# Reshaping a minibinder against Gp8

The target was the Gp8 protein, or possibly a single domain of it. Its site combined hydrophobic and aromatic side chains on strands with two polar stretches, one rich in acidic residues and the other in basic ones.

Target sequence: MNEQNKARLEKLNKYLIENLERDTGLKVFQDNVSETELKEELDELYQYIIFSTGGFTKPDTSKFTLIQSVTVQVAAETISDLDGLQLDIITSLNGVADAGPYYFLSSDKGQIRKGKQDKYVDALTFEFTRSIKNVC

The starting minibinder, 65 residues long: SVIRSMSKRELETVIRAHLENQRRARARGKEDQLNGPFWVKVSGVQYIVDRDFMEEVLEVYRELQ

Folding the sequences together gives this model.
Amino acid sequence: MNEQNKARLEKLNKYLIENLERDTGLKVFQDNVSETELKEELDELYQYIIFSTGGFTKPDTSKFTLIQSVTVQVAAETISDLDGLQLDIITSLNGVADAGPYYFLSSDKGQIRKGKQDKYVDALTFEFTRSIKNVC
Amino acid sequence: SVIRSMSKRELETVIRAHLENQRRARARGKEDQLNGPFWVKVSGVQYIVDRDFMEEVLEVYRELQ
Repeated sequence: MNEQNKARLEKLNKYLIENLERDTGLKVFQDNVSETELKEELDELYQYIIFSTGGFTKPDTSKFTLIQSVTVQVAAETISDLDGLQLDIITSLNGVADAGPYYFLSSDKGQIRKGKQDKYVDALTFEFTRSIKNVC
Repeated sequence: SVIRSMSKRELETVIRAHLENQRRARARGKEDQLNGPFWVKVSGVQYIVDRDFMEEVLEVYRELQ
């Protein structure tokens, strides 16, 4: 494993986690939350953010940049201002010019069912990209 | 239960998502994530699948075999 590439990806993950936790007050996890985390850190309240990374693409405009898809999903149990939360997340990560590595593409509001319960919580889904520069 | 009303195909969708969740967790060394909760969409409805949900999915799926 190339240690420079590993460190680069970890820095991008840390940037996402730190910005979102700072700006929303919600805990952020990669891919999923665990049973232990849900019980002990979230007090069984489905208020959290997960992110997952997707595939890489090469933009037409640069020989030395890769673009990676990043999905951010929010379980928003008992959060009333969903539009405000969406704007907070977008502004927390979206880069303007060269200000940051993440770029907002889209968001959507929905609902998600809590396991076997006949209960729904609000959910948000965001699509971002992130740039990995100087990869040659 | 909602799980007992699922078709075989719908149950298989949940099982595939469970296996993918486990693959990702193992690849990152996150043993505590192996049993969810994980997110999956089944026939237009989005679910957070916890351990209890998944155990029933597997039970019902076995009965159809």

All structures and binding outcomes here are predictions from a modelled interface, not measurements. Each step applied its swaps to the best design so far.

## The binder's loops and second strand

Step 1 tried V2E/Q33F, and the predicted effect was negative. Binder E2 gained a salt bridge to target R113 but sat near the like charge of target D118. Binder F33 packed against the target, yet its ring could not replace glutamine's hydrogen bond to the target's N32 backbone. Either trade may have been costly.

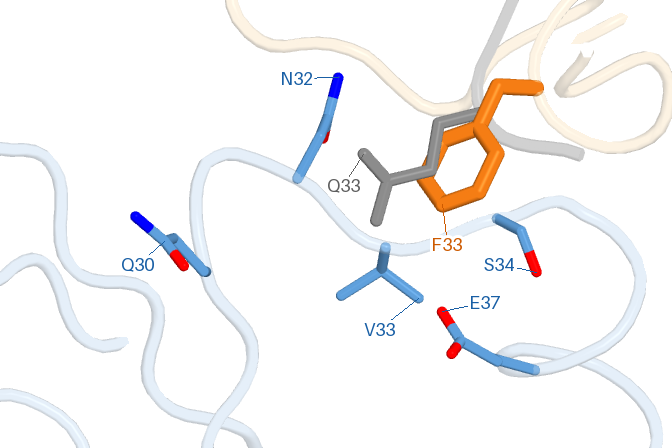
Q33F near target N32, V33 and S34, with the old side chain gray, the new one orange and target residues blue. In every panel, a dashed line is a polar contact in that particular model; the description keeps to bonds found in a majority of the models.

With I3V/Q46W in step 2, predicted affinity increased, and both swaps were kept. Loop position 3 still rested against target K116, and strand position 46 still met target I112 and the R113 backbone. Binder R24 gained packing with target D31, but the swapped residues' own contacts did not explain the improvement.

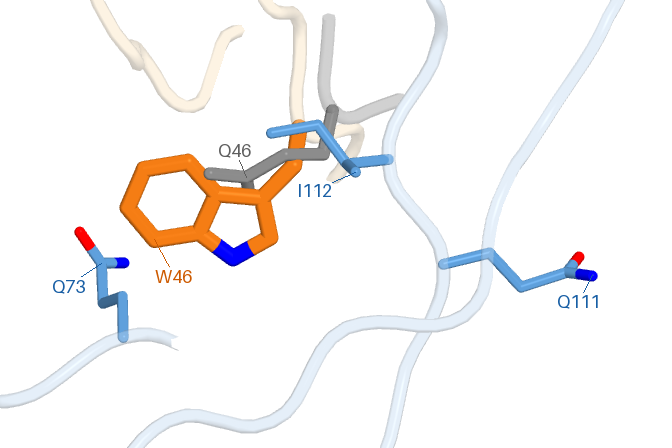
Q46W beside target Q73, Q111 and I112.

## The helices and their neighbours

Step 3, R28L/D50P/D52E, had a strongly negative predicted effect. On the binder's first helix, leucine lost arginine's salt bridge to target D31 and hydrogen bond to the target's Q30 backbone. Positions 50 and 52 only grazed the target, though proline may have strained the binder's loop.

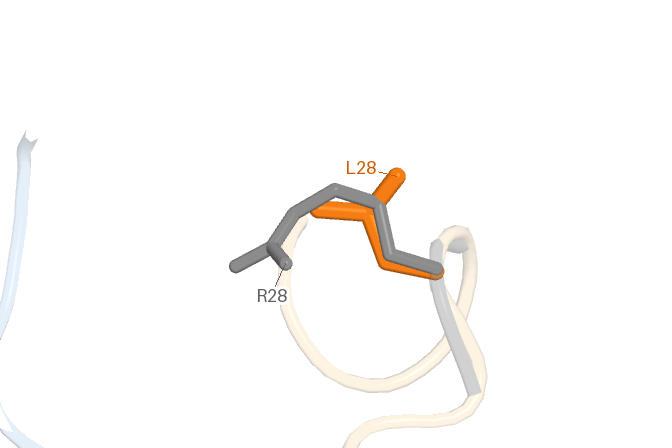
R28L, with the old binder laid onto the new pose.

Predicted affinity decreased sharply with R24K/I48L/F53L in step 4, and the binder could no longer be placed reliably. Previously, its R24 had paired with target D31, its I48 had nestled against target Y46 and I112, and its F53 had covered target G115 and K116. The swaps preserved charge or hydrophobicity, suggesting that shape mattered somewhere among them.

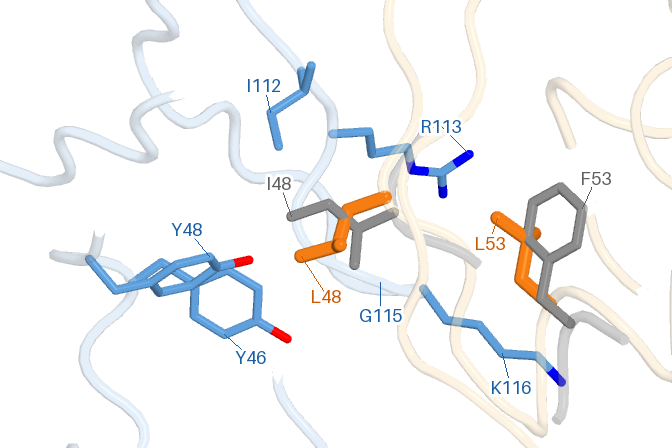
I48L and F53L among target Y46, I112, G115 and K116.

## The loop before the first strand

Step 5 made G36V/P37I/W46Q, and the predicted effect was positive. Binder V36 packed against target N32, where glycine had offered no side chain. Binder I37 touched target S34 and L38 and formed a backbone hydrogen bond with target V33, plausibly because isoleucine has the amide hydrogen that proline lacks. Nearby, the binder's N21 backbone and R28 gained hydrogen bonds to target N32, while restoring glutamine at 46 left that position's contacts unchanged. All three swaps went forward together.

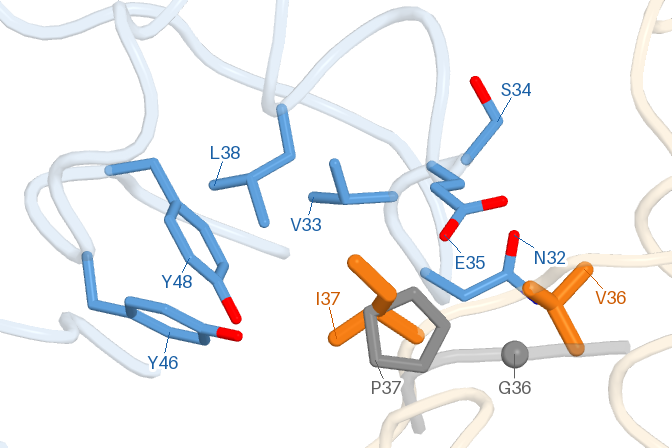
P37I and G36V against target N32, V33, S34 and L38.

In step 6, V3I/V36A decreased predicted affinity. Both positions kept their partners, but the hydrogen bonds from the binder's N21 backbone and R28 to target N32 disappeared, as did the salt bridge between binder K30 and target E37. Valine's bulk may have helped hold this region in place.

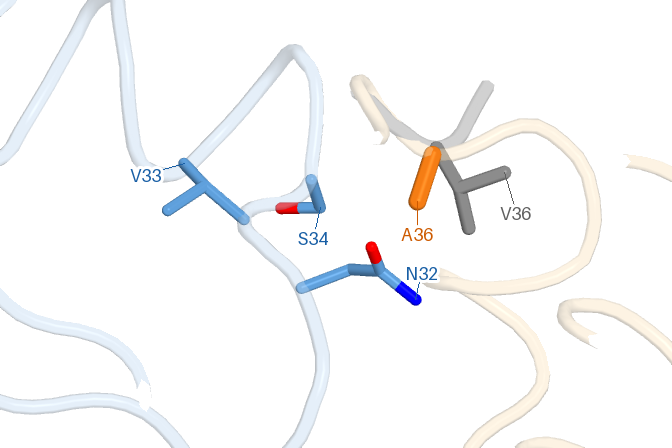
V36A next to target N32, V33 and S34.

The predicted effect of step 7, I37M/Q46Y, was negative. Methionine left target S34 and reached target V33, Y46 and Y48, while the binder's new tyrosine made the same contacts as glutamine. Branched isoleucine perhaps steadied the loop better than flexible methionine, though the tyrosine could also have been responsible.

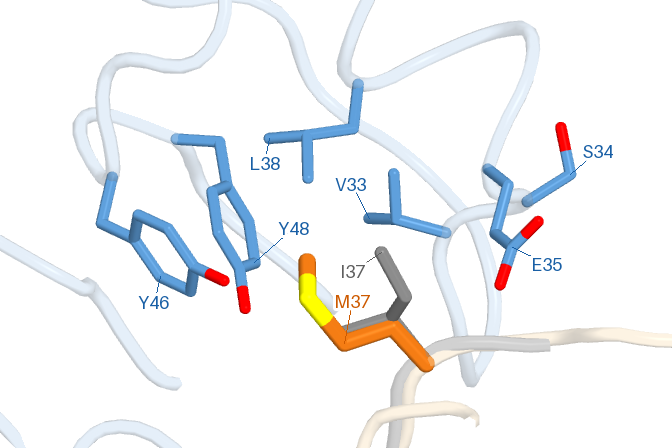
I37M with target V33, L38, Y46 and Y48.

Step 8 introduced D32E/Q33D/V60R and left predicted affinity about the same. Hydrogen bonding to target T36 and packing against target S34 passed from binder position 32 to 33, possibly an even exchange. Position 60 stayed clear of the target, and the step 5 design was retained.

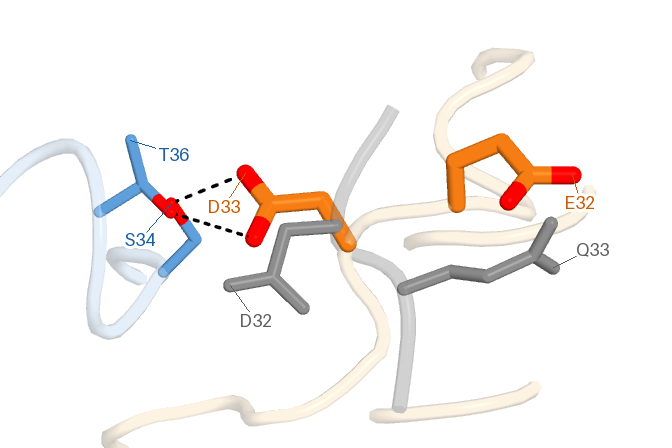
D32E and Q33D near target S34 and T36, with the old binder laid onto the new pose.

## Facing the acidic stretch

A25I/R51Y/D52N, in step 9, brought a large decrease in predicted affinity, with no dependable bound arrangement. Tyrosine removed the charge that binder R51 had paired with target E35, and isoleucine added bulk where binder A25 had just brushed target N32. Crowding was one possible cause.

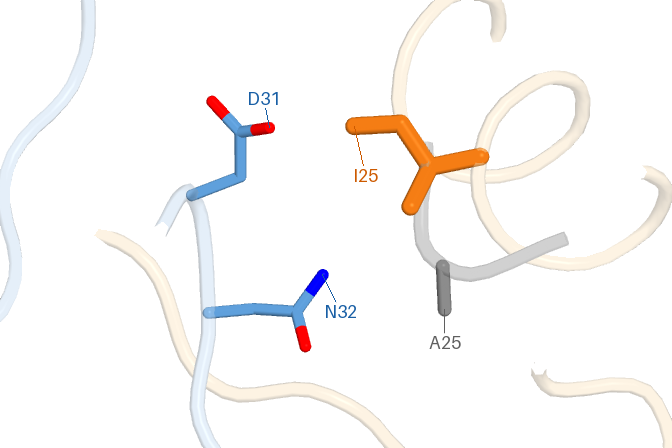
A25I beside target D31 and N32.

For R24T/Y47S in step 10, the predicted effect was strongly negative, and the binder's placement was uncertain. Threonine could not reproduce the salt bridge to target D31, and serine lacked the ring that had lain against target R113. Losing support at both polar stretches may have been too much.

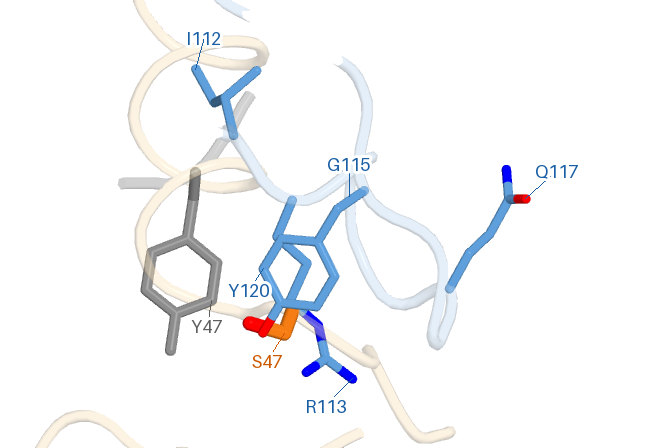
Y47S near target I112, R113 and Y120, with the variant laid onto the earlier design's pose.

Step 11 tested R28L/D52L, with a roughly neutral predicted effect. Binder L28 still touched target Q30 but gave up arginine's hydrogen bonds and its salt bridge to target D31, while position 52 remained marginal. A new hydrogen bond from binder K30 to target N32 may have compensated. The swaps were not kept, but they cautioned against blaming step 3 on R28L alone.

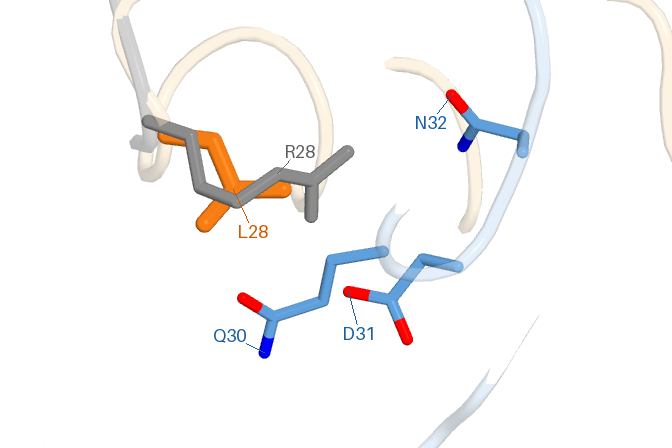
R28L facing target Q30, D31 and N32.

Predicted affinity decreased in step 12 with R24S/F38M/Q46Y. Serine still hydrogen-bonded to target D31 but offered no opposite charge, a plausible cost. Binder position 38 also lost its faint contact with target N32, and position 46 kept its partners.

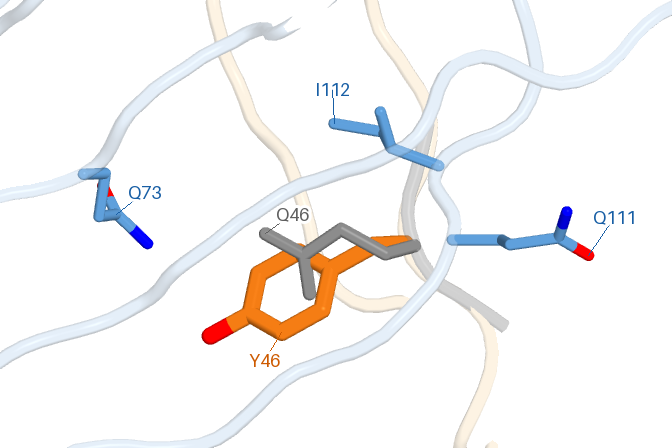
Q46Y alongside target Q73, Q111 and I112.

After K30R/D32E/R51G in step 13, predicted affinity was essentially unchanged, so the best design so far stood. Binder R30 preserved the salt bridge to target E37, and binder G51 exchanged a salt bridge to target E35 for a backbone hydrogen bond. Binder E32 lost the hydrogen bonds to target T36 but also escaped the like charge of target E35, which may have balanced out.

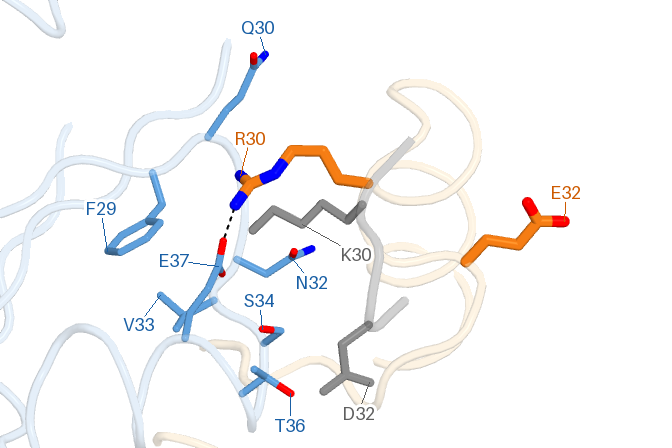
K30R and D32E near target N32, S34, T36 and E37.

## Around target N32 and V33

Step 14 paired M6F/V36A, and its predicted effect was negative. Position 6 made no lasting contact with the target before or after. Alanine still touched target N32, but the binder's N21 backbone and R28 again lost their hydrogen bonds to that residue.

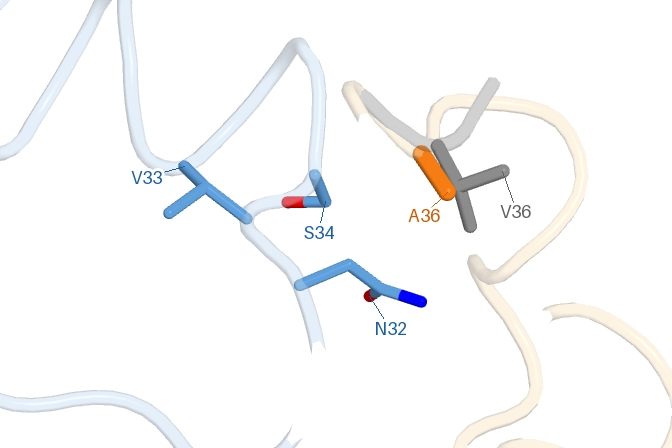
V36A against target N32, V33 and S34.

With I37L/Y47L/D50E in step 15, predicted affinity decreased steeply. Binder L37 kept its backbone hydrogen bond but shifted its packing from target S34 and L38 to V33, Y46 and Y48. Binder L47 lost contact with target R113, and position 50 stayed peripheral. A flat ring suits arginine's planar end, so losing tyrosine may have contributed here, as in step 10.

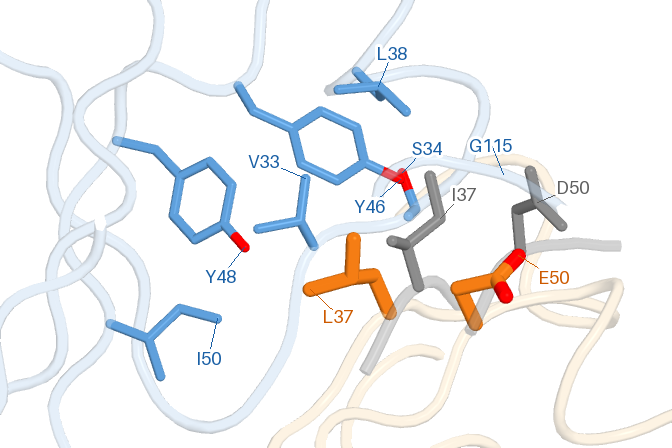
I37L and D50E with target V33, L38, Y46, Y48 and G115.

L19E/V36A had a negative predicted effect in step 16. Helix position 19 stayed off the interface, and the same hydrogen bonds to target N32 vanished as in steps 6 and 14. V36A was never tried alone, but similar results with different companions made it the likely cause.

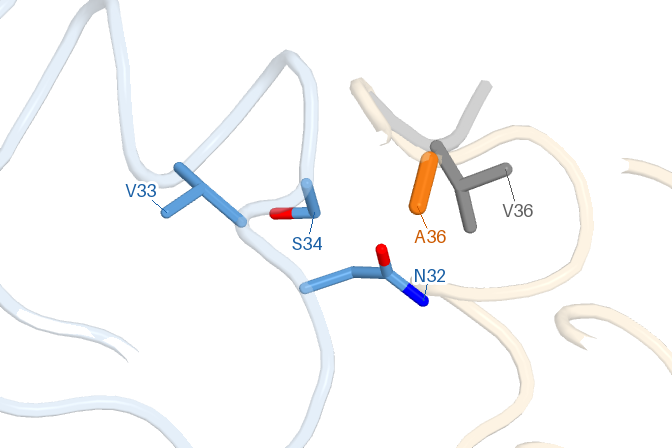
V36A beside target N32, V33 and S34.

In step 17, R28S/D32S/D52G decreased predicted affinity. Neither serine held on to the target, so these positions lost their links to target Q30, D31, N32, S34 and T36. Other swaps at 28 and 32 had been tolerated, suggesting either a cumulative loss or a second helix loosened by glycine.

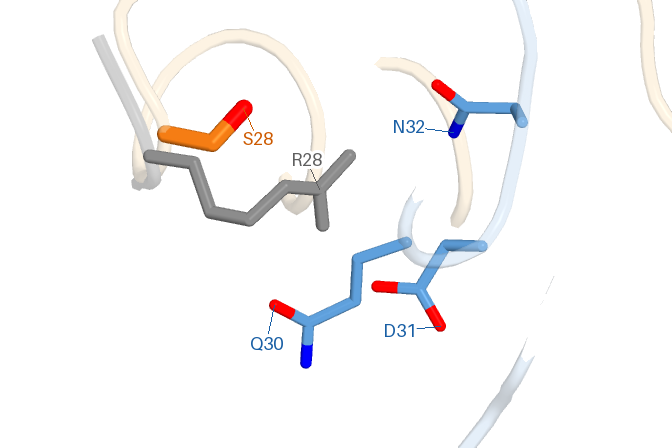
R28S near target Q30, D31 and N32.

## The interface as a whole

The overall best design came from step 5 and differed from the start by I3V/G36V/P37I. Its predicted affinity had increased greatly over the starting design, and its interface was modelled with confidence.

Final sequence: SVVRSMSKRELETVIRAHLENQRRARARGKEDQLNVIFWVKVSGVQYIVDRDFMEEVLEVYRELQ

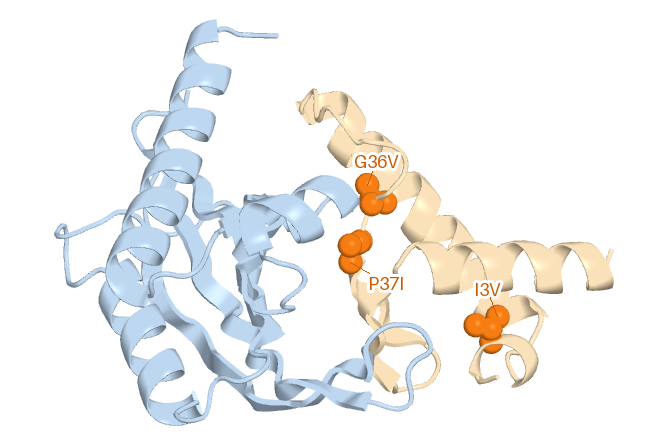
The final complex, with the target pale blue, the binder pale orange and side chains that differ from the start as orange spheres.

The predictions favor a binder that combines backbone pairing with hydrophobic packing. Binder Q46 and I48 paired with the target's backbone around R113 and G115, while binder W39 hydrogen-bonded to target Y48 and lay among target I50, V74, A75, I112 and A123. W39 was never swapped, so its importance rests on those contacts alone. In the preceding loop, the favored side chains are branched and hydrophobic: valine at 36 against target N32, and isoleucine at 37, its backbone bonded to target V33.

Around this core, the predictions favor arginine at binder position 24 opposite target D31, and an aromatic ring at 47 against target R113, although both lessons come from combined swaps. The binder's charged residues at 28, 32 and 51 were replaceable in some combinations. The changes to avoid are shrinking V36 to alanine, trading I37 for methionine or leucine, and giving up R24 or Y47. Even mild swaps at binder I48 and F53 deserve caution, since this site appears to need matching shape as well as matching chemistry.